# Designing a helical minibinder against a bacterial TIR domain

The site on this bacterial TIR domain-containing protein poses a problem of mixed chemistry. Nonpolar side chains lie beside exposed backbone groups and charged residues, so a binder has to cover greasy surface without leaving polar atoms buried and unpaired. Nothing here has been made or assayed: the structures and the effects on binding are all computed.

Target sequence: MTLVPPHRTKLFISYSHQDQVWLDRLKRHLKPSIRNGNLDAWDDTRIRPGQQWKQEIRDALDAARVAVLLISVDFFDSDFIATNELPPLLAAAREQGVVILPLIVTVSRFTREPELCCFQAVNSPDRPLDKMDGPDQETLLNRLAEQIETLCSP

Starting binder, a two-helix design of 75 residues: NEEEEEEAEYYRRWAEFLRKQAALMNYPEEFARRRRENGGRASEEARAEYDARSEAFNDEYERLIAYIAEYRARQ

This is the structural model for those sequences.
């Protein structure tokens, strides 16, 4: 053995804080992997007051293998995401090998957004999470968690 | 040796998938350019080509997931 591939194992999550309940539910499915150190998940709640948040976002994306986007009306309404997260995230996907996984939470302009509609969404934009019953929501979130764990393992 | 060969194949599969993702991300600009050249109109063929590229990429994603799961089972 003389070559080890670059090790990207972190999960980056981009979401509107209006969608916090969905982030928390996804993290519950990931909790065992996060607890035992097999998965490191980053989102902007880890930015402390006074931190260089642009650099924090760049550093998190530099280590990420997967970026999950919680797609909603509020996601697209967020100037912070549009200005500070999407440009470096798209650059990372283009140039650094980050896999982009849109999770469709609510009806939105996703299918009309040219920079994002090319990515394989976790669920159909015609059937967003908020239109599913509870068991289907948990099934989808568990499937996504399994895919994240698969993609982020060494 | 076999372990090094398995790691090389793993990296190759990832690199191939990531290259295809990057190629797909360039298609919206290509589509916009074709609209400008066609007087601001998009054709049904251009839209169908875009949809086919997205579907093919979904197939590649599912293949990668399956491959990684199989690779991990052997470790």
């Amino acid at each position: 053995m003389t070559l080890v591939p670059p090790h990207r194992t972190k999960l980056f999550i981009s979401y509107s804080h209006q969608d916090q309940v969905w982030l928390d539910r996804l993290k519950r499915h990931l909790k065992p992997s996060i607890r035992n150190g097999n998965l490191d998940a980053w989102d902007d709640t880890r930015i402390r007051p006074g931190q260089q948040w642009k650099q924090e976002i760049r550093d998190a994306l530099d280590a990420a293998r997967v970026a999950v986007l919680l797609i909603s009306v509020d996601f697209f309404d967020s100037d912070f995401i549009a200005t500070n997260e999407l440009p470096p995230l798209l650059a990372a996907a283009r140039e650094q090998g980050v896999v982009i996984l849109p999770l469709i939470v609510t009806v939105s302009r996703f299918t009309r957004e040219p920079e994002l509609c090319c990515f394989q969404a976790v669920n159909s934009p015609d059937r967003p999470l908020d239109k599913m019953d509870g068991p289907d929501q948990e099934t989808l979130l568990n499937r996504l968690a399994e895919q994240i764990e698969t993609l982020c393992s060494p | 040796n076999e372990e090094e060969e398995e790691e090389a194949e793993y990296y190759r599969r990832w690199a191939e998938f990531l290259r295809k993702q990057a190629a797909l991300m360039n298609y919206p600009e290509e589509f916009a350019r074709r609209r400008r050249e066609n007087g601001g109109r998009a054709s049904e063929e251009a839209r169908a080509e875009y949809d086919a590229r997205s579907e093919a990429f979904n197939d590649e994603y599912e293949r990668l997931i399956a491959y990684i799961a199989e690779y991990r089972a052997r470790q």

At the start, the binder's helix 1 runs from the target's Val99 and Leu151 across to Pro114, while helix 2 reaches from Cys118 to the target's C-terminal end. Each candidate is built on the incumbent, the best design so far, and compared with it.

## 1. L24I/I65M

Swapping in L24I/I65M is predicted to leave a much weaker binder. In the incumbent, Leu24 on helix 1 rests on the target's Cys118, and Ile65 on helix 2 lies against Gln147 and Leu151. Both edits keep the side chain nonpolar but alter its shape, which may spoil a close fit. The candidate has no reliable pose to show which matters.

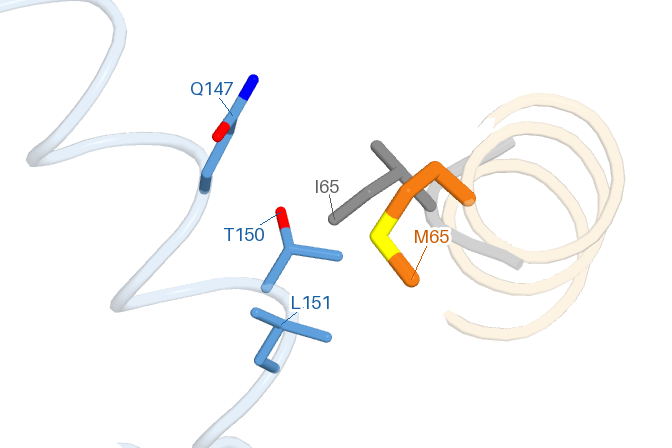
I65M overlaid on the incumbent's pose near Gln147, Thr150 and Leu151, with the old side chain gray, the new one orange and target residues blue. These views use one predicted model apiece and draw its polar contacts as dashes; the discussion ignores those that don't recur across predictions.

## 2. E7A/R72I

The computed outcome of E7A/R72I is a large loss of binding. The binder's Glu7 has no lasting contact, while Arg72, late in helix 2, lies against the target's Ser153. A short, branched isoleucine may suit that polar edge poorly, but the candidate cannot be placed with confidence.

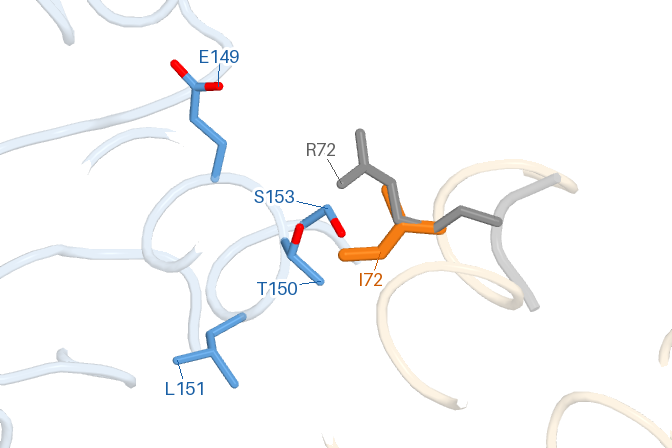
R72I overlaid on the incumbent's pose, with the target's Glu149, Thr150, Leu151 and Ser153.

## 3. Y11F/L18F

For mutant Y11F/L18F, predicted binding is sharply diminished. On helix 1, Tyr11 makes no steady contact, and Leu18 sits over the target's Gly97. Packing on glycine means approaching the backbone closely, so a rigid ring may fit badly, though no dependable pose confirms it.

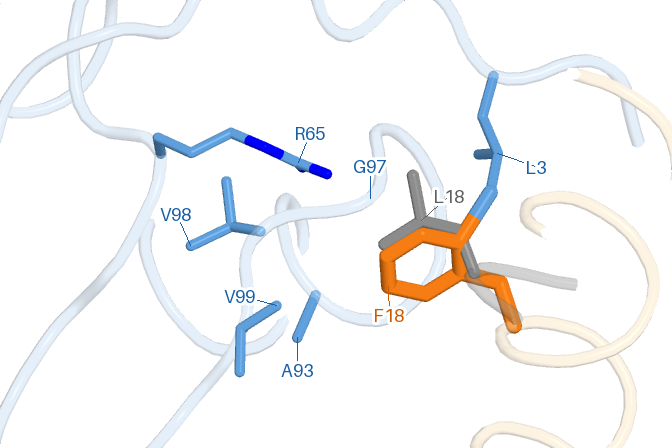
L18F among the target's Leu3, Arg65, Ala93, Gly97, Val98 and Val99.

## 4. Y10F/Y61F

Swapping in Y10F/Y61F is expected to weaken binding greatly. The binder's Tyr10 has no stable partner. Its Tyr61, on helix 2, covers the target's Leu101, Gln147 and Leu151 and hydrogen-bonds to Gln147. Phenylalanine keeps the bulk of the ring without the hydroxyl that bonds, a possible reason why no clear pose emerges.

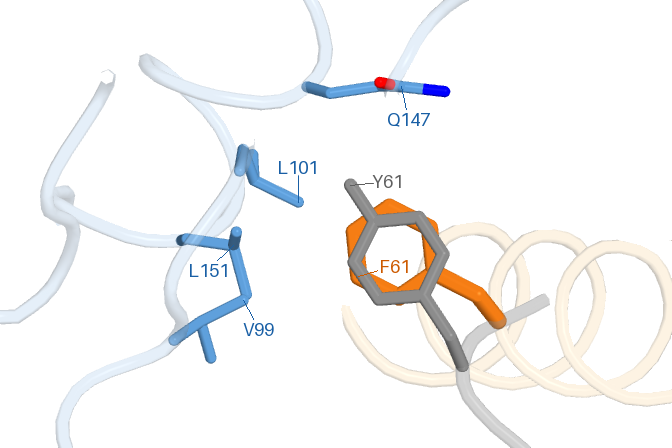
Y61F beside the target's Val99, Leu101, Gln147 and Leu151.

## 5. F17L/Q21I

The predicted outcome of F17L/Q21I is a steep drop in binding. The binder's Phe17 covers the target's Val99. A turn further along helix 1, Gln21 hydrogen-bonds to the backbone of Ala93, Val98 and Ile100 and touches Phe119. Isoleucine cannot make those bonds, and leucine offers less surface than phenylalanine. The candidate finds no convincing pose, and either edit could be responsible.

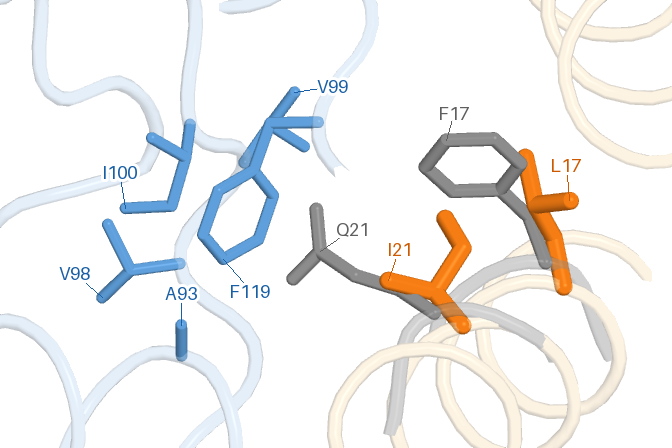
Q21I and F17L overlaid on the incumbent's pose, with the target's Ala93, Val98, Val99, Ile100 and Phe119.

## 6. M25Q/I68L

Mutant M25Q/I68L shows greatly diminished binding in the model. The binder's Met25 nestles among the target's Leu90, Ala93, Arg94 and Phe119, and Ile68 meets Thr150. Glutamine would put an amide, which is costly to strip of water, into a largely nonpolar hollow. That explanation is tentative, since the pose is unresolved and both positions change.

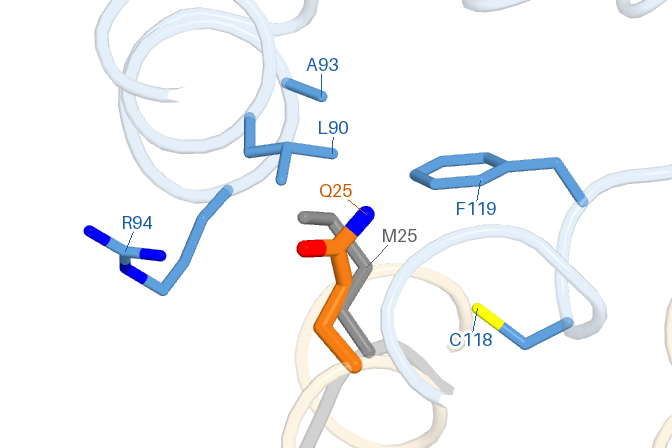
M25Q with the target's Leu90, Ala93, Arg94, Cys118 and Phe119.

## 7. L18I/Y61W

Swapping in L18I/Y61W gives a much weaker predicted binder. Isoleucine moves the branch of the binder's residue 18 nearer its backbone, changing the surface offered to the target's Gly97. Tryptophan enlarges the ring that lay on Leu101, Gln147 and Leu151. Poor fit is plausible at either spot, but there is no trustworthy pose to inspect.

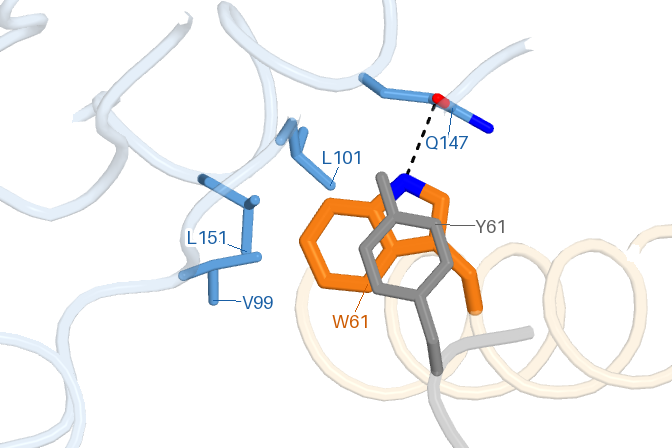
Y61W near the target's Val99, Leu101, Gln147 and Leu151.

## 8. Y61L/E62D

The modelled outcome of Y61L/E62D is a gain in binding, and this candidate becomes the incumbent. Leu61 keeps only the tyrosine's contact with the target's Leu101, so the hydrogen bond to Gln147 appears dispensable. Asp62 forms a salt bridge with the target's Arg143, where Glu62 had no steady partner.

The binder also shifts. Trp14 reaches the target's Val4, and Phe31 and Ala46 reach Glu115, while Gln21 leaves Phe119, Leu24 leaves Cys118 and Pro28 leaves Pro114. The smaller side chain, the new charge pair or both may favor this seating.

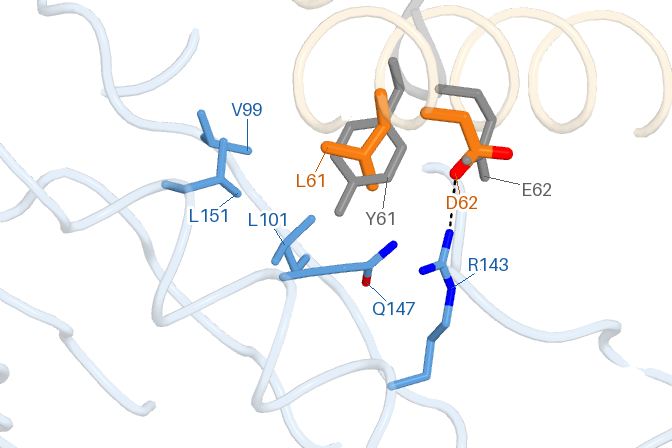
Y61L and E62D with the target's Val99, Leu101, Arg143, Gln147 and Leu151.

## 9. F17L/Q21H

In mutant F17L/Q21H, computed binding is strongly diminished. His21 preserves the glutamine's hydrogen bonds to the backbone of the target's Val98 and Ile100. Leu17, however, loses the phenylalanine's hold on Val99, and the binder's Trp14 comes off Val99 too. Reduced cover of that nonpolar residue is a likely cause, although histidine may contribute.

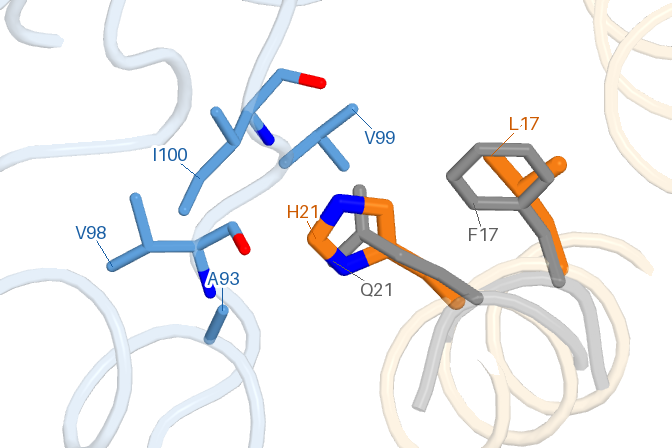
Q21H and F17L beside the target's Ala93, Val98, Val99 and Ile100.

## 10. Q21F/R47K

Swapping in Q21F/R47K should, by prediction, leave a far weaker binder. Phenylalanine brings bulk and no hydrogen bonding to the target backbone that Gln21 engaged. On helix 2, lysine keeps the charge of Arg47, which pairs with the target's Asp126, but has less reach. No credible pose results, and Q21F, the more drastic change, is the likelier cause.

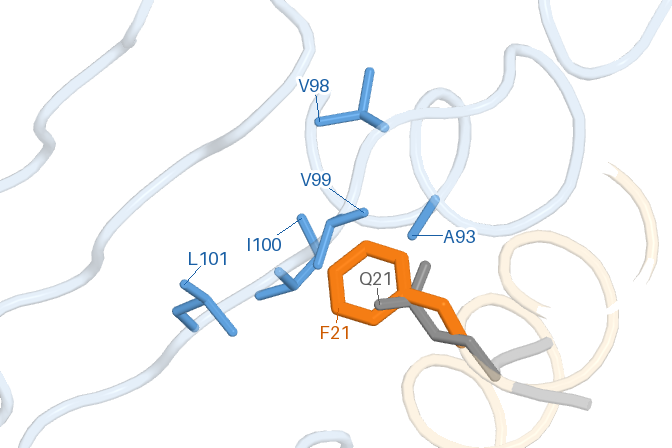
Q21F overlaid on the incumbent's pose, with the target's Ala93 and Val98 through Leu101.

## 11. Q21F/A46H

The expected outcome of Q21F/A46H is a large loss of binding. Histidine adds bulk where the binder's Ala46 touches the target's Glu115, and the pose is again undefined. A similar result with a different companion edit strengthens the suspicion of Phe21 without isolating it.

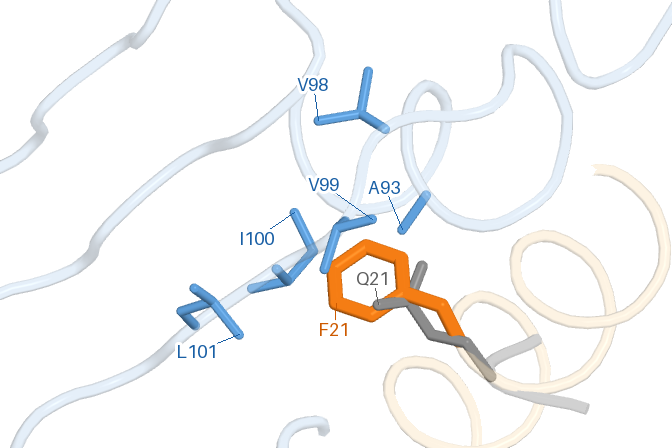
Q21F superposed on the incumbent's pose, near the target's Ala93 and Val98 through Leu101.

## 12. L18M/Y50F

Mutant L18M/Y50F has diminished predicted binding. Met18 stays on the target's Gly97 but gives up Leu3. On helix 2, Tyr50 lay against Phe110, Pro114, Gln120 and Pro125 and hydrogen-bonded to the backbone of Ala121; Phe50 touches only Cys117 and Pro125. The binder shifts and lets go of Glu115, suggesting that the hydroxyl helps to position this end.

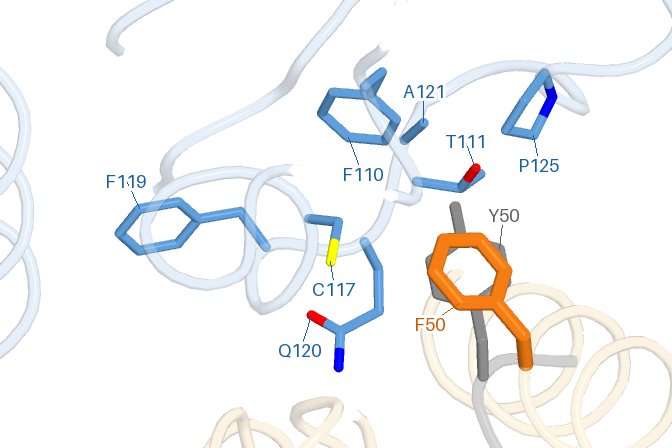
Y50F with the target's Phe110, Thr111, Cys117, Phe119, Gln120, Ala121 and Pro125.

## 13. R47V/R53M

Swapping in R47V/R53M is computed to weaken binding severely. These helix 2 edits remove Arg47's salt bridge to the target's Asp126 and Arg53's contact with Gln120, and neither replacement finds a partner. The binder's Gln21 also loses its bond to Ile100, and Phe31 and Ala46 leave Glu115. Nonpolar side chains seem ill suited to this polar rim.

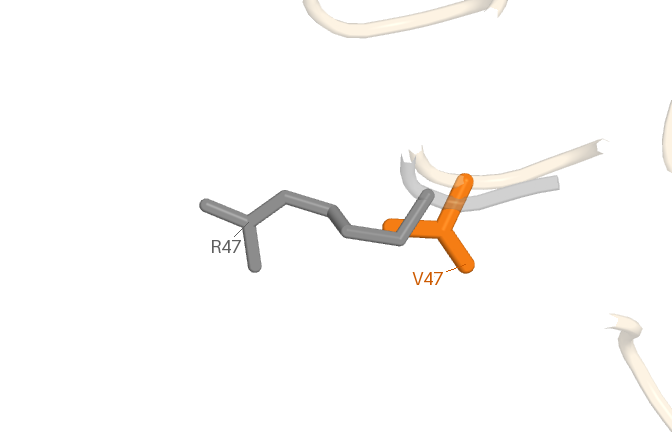
R47V with the old binder laid onto the new pose, and no target residue near enough to draw.

## 14. F31Y/A42N

The predicted outcome of F31Y/A42N is a loss of binding. The binder's Phe31, on helix 1, lay against the target's Glu115 and Leu116, whereas Tyr31 holds neither, perhaps because its hydroxyl prefers solvent. Loop residue 42 stays clear of the target before and after. The binder's Ala46 and Tyr50 also shed contacts.

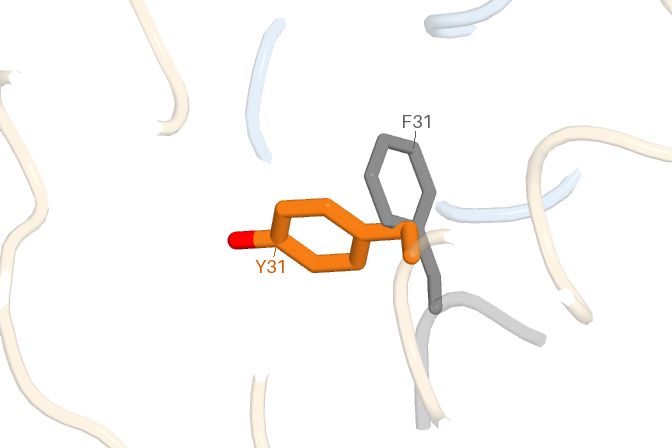
F31Y with the old binder laid onto the new pose, and no target residue within drawing range.

## 15. N26F/R35M

For mutant N26F/R35M, modelled binding is diminished. On helix 1, Asn26 only grazed the target's Cys118, and Phe26 has no steady contact. Arg35 formed a salt bridge with Glu113 and leaned on Leu116, while uncharged Met35 merely brushes Thr111. Losing the charge pair probably loosens this region, where the binder's Phe31 also leaves Glu115.

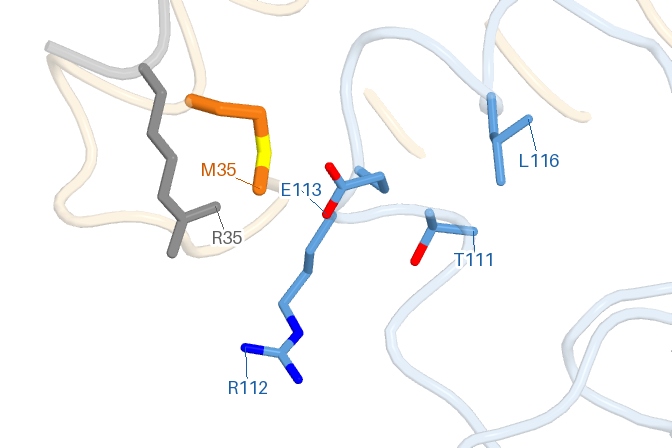
R35M near the target's Thr111, Arg112, Glu113 and Leu116.

## 16. N26Y/R47Y

Swapping in N26Y/R47Y leaves a far weaker binder in the prediction. Like phenylalanine before it, Tyr26 finds nothing to hold. Tyr47 trades the salt bridge with the target's Asp126 for packing on Arg112, and the binder's Tyr50 slides off Phe110 and Gln120 onto Cys117. The new packing apparently fails to repay what is lost.

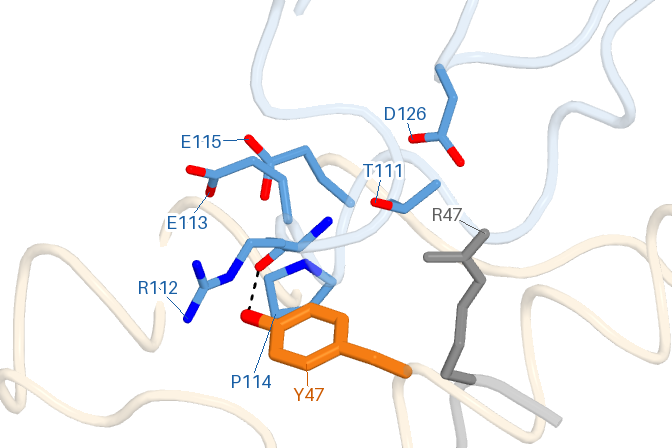
R47Y with the target's Thr111 through Glu115 and Asp126.

## 17. A22V/R72A

The computed outcome of A22V/R72A is a loss of binding. The binder's Val22 touches the target's Arg94, as alanine did. Ala72 is too short to keep the arginine's contact with Ser153 or its hydrogen bond to the backbone of Pro154. The pose shifts, gaining contacts at the target's Arg94, Cys118 and Phe119 and losing others at Phe110 and Glu115. As with R72I, losing a long polar side chain may be the cost.

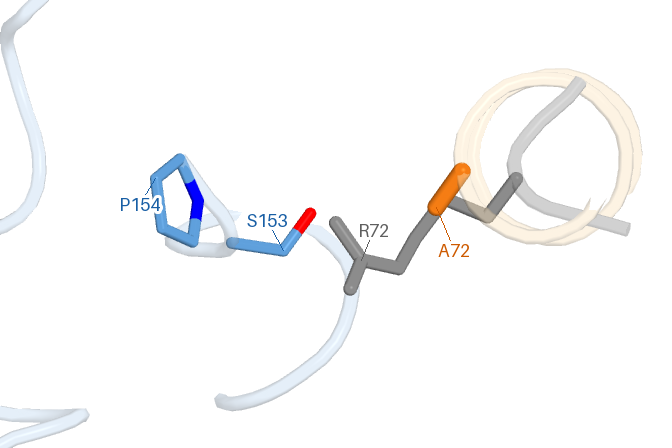
R72A beside the target's Ser153 and Pro154.

## 18. E7R/P28A

Mutant E7R/P28A has enhanced predicted binding and becomes the incumbent. Neither glutamate nor arginine at binder position 7 steadily touches the target, and Ala28 sits on Cys118 as proline did, so the edited residues' own contacts do not explain the gain.

Alanine restores a backbone NH within helix 1 and may ease a kink, while Arg7 could stabilize its glutamate-rich start. The binder resettles: Gln21 regains the target's Ala93 backbone and Phe119, and Leu24 returns to Cys118. Phe31 and Ala46 leave Glu115, and Arg47's bridge to Asp126 disappears, so those contacts are not needed in every pose.

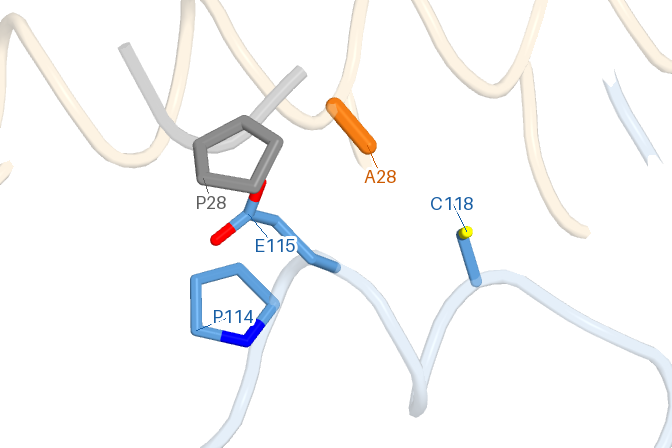
P28A with the old binder laid onto the new pose, near the target's Pro114, Glu115 and Cys118.

## 19. A42S/S54V

Swapping in A42S/S54V is predicted to leave a much weaker binder. Ala42 lies in the binder's loop without a steady contact, but Ser54, on helix 2, touches the target's Cys118 and hydrogen-bonds to its backbone. Valine removes the hydroxyl and adds a branch at close quarters, which could explain why the candidate has no well-defined pose.

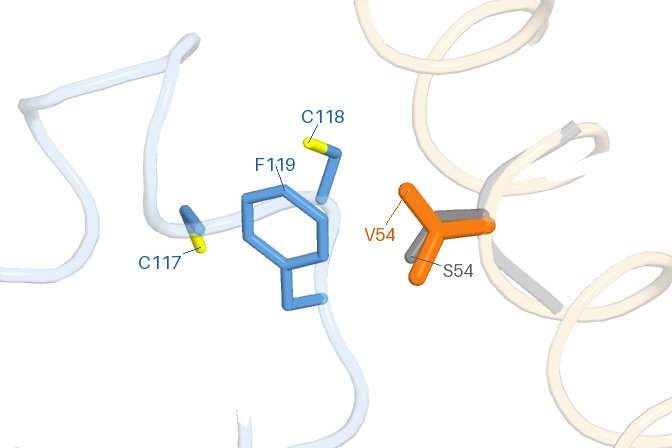
S54V overlaid on the incumbent's pose, with the target's Cys117, Cys118 and Phe119.

## The resulting design

The best design is candidate 18, which carries E7R/P28A/Y61L/E62D. Its predicted binding is far better than that of the starting binder, and its interface is modelled with confidence.

Final sequence: NEEEEERAEYYRRWAEFLRKQAALMNYAEEFARRRRENGGRASEEARAEYDARSEAFNDELDRLIAYIAEYRARQ

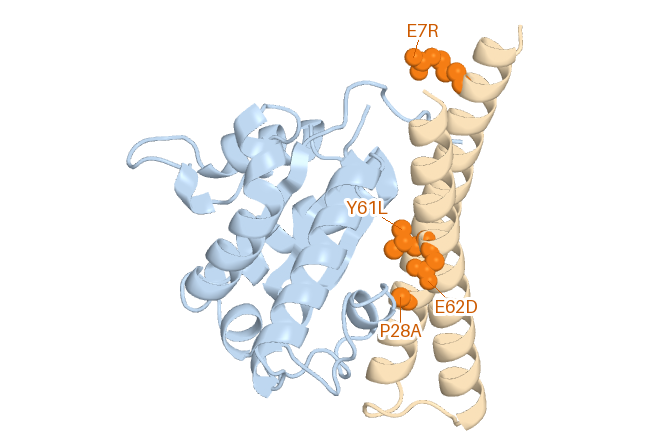
The whole final complex, with the target pale blue, the binder pale orange and side chains that differ from the start as orange spheres.

## What this target wants

The predictions favor nonpolar cover along helix 1: aromatic Trp14 and Phe17 on the target's Val99, Leu18 over Gly97, Leu24 on Cys118, and Met25 in the hollow between Leu90 and Phe119. On helix 2, aliphatic Ile65 and Ile68 cover Leu151 and Thr150.

Exposed target backbone appears to want well-placed polar partners. Binder Gln21 serves Ala93 and Val98, Tyr50 and Ser54 serve the stretch from Pro114 to Cys118, and Asn58 serves Gln120. At the rim, the final model has binder Asn26 and Glu29 engaging Arg94, Arg35 reaching the Arg112 backbone, and Arg72 bonding to Ser153.

The predictions also favor Leu61 with Asp62, and Arg7 with Ala28. Of these, only Ala28 steadily touches the target in the final model, so their benefit may lie in how the helices sit.

Because every edit comes paired, the cautions are provisional. The models argue against replacing Gln21, shrinking Phe17, reshaping Leu18, making position 25 polar, removing the hydroxyls at 50 and 54, or exchanging the binder's rim arginines for uncharged side chains.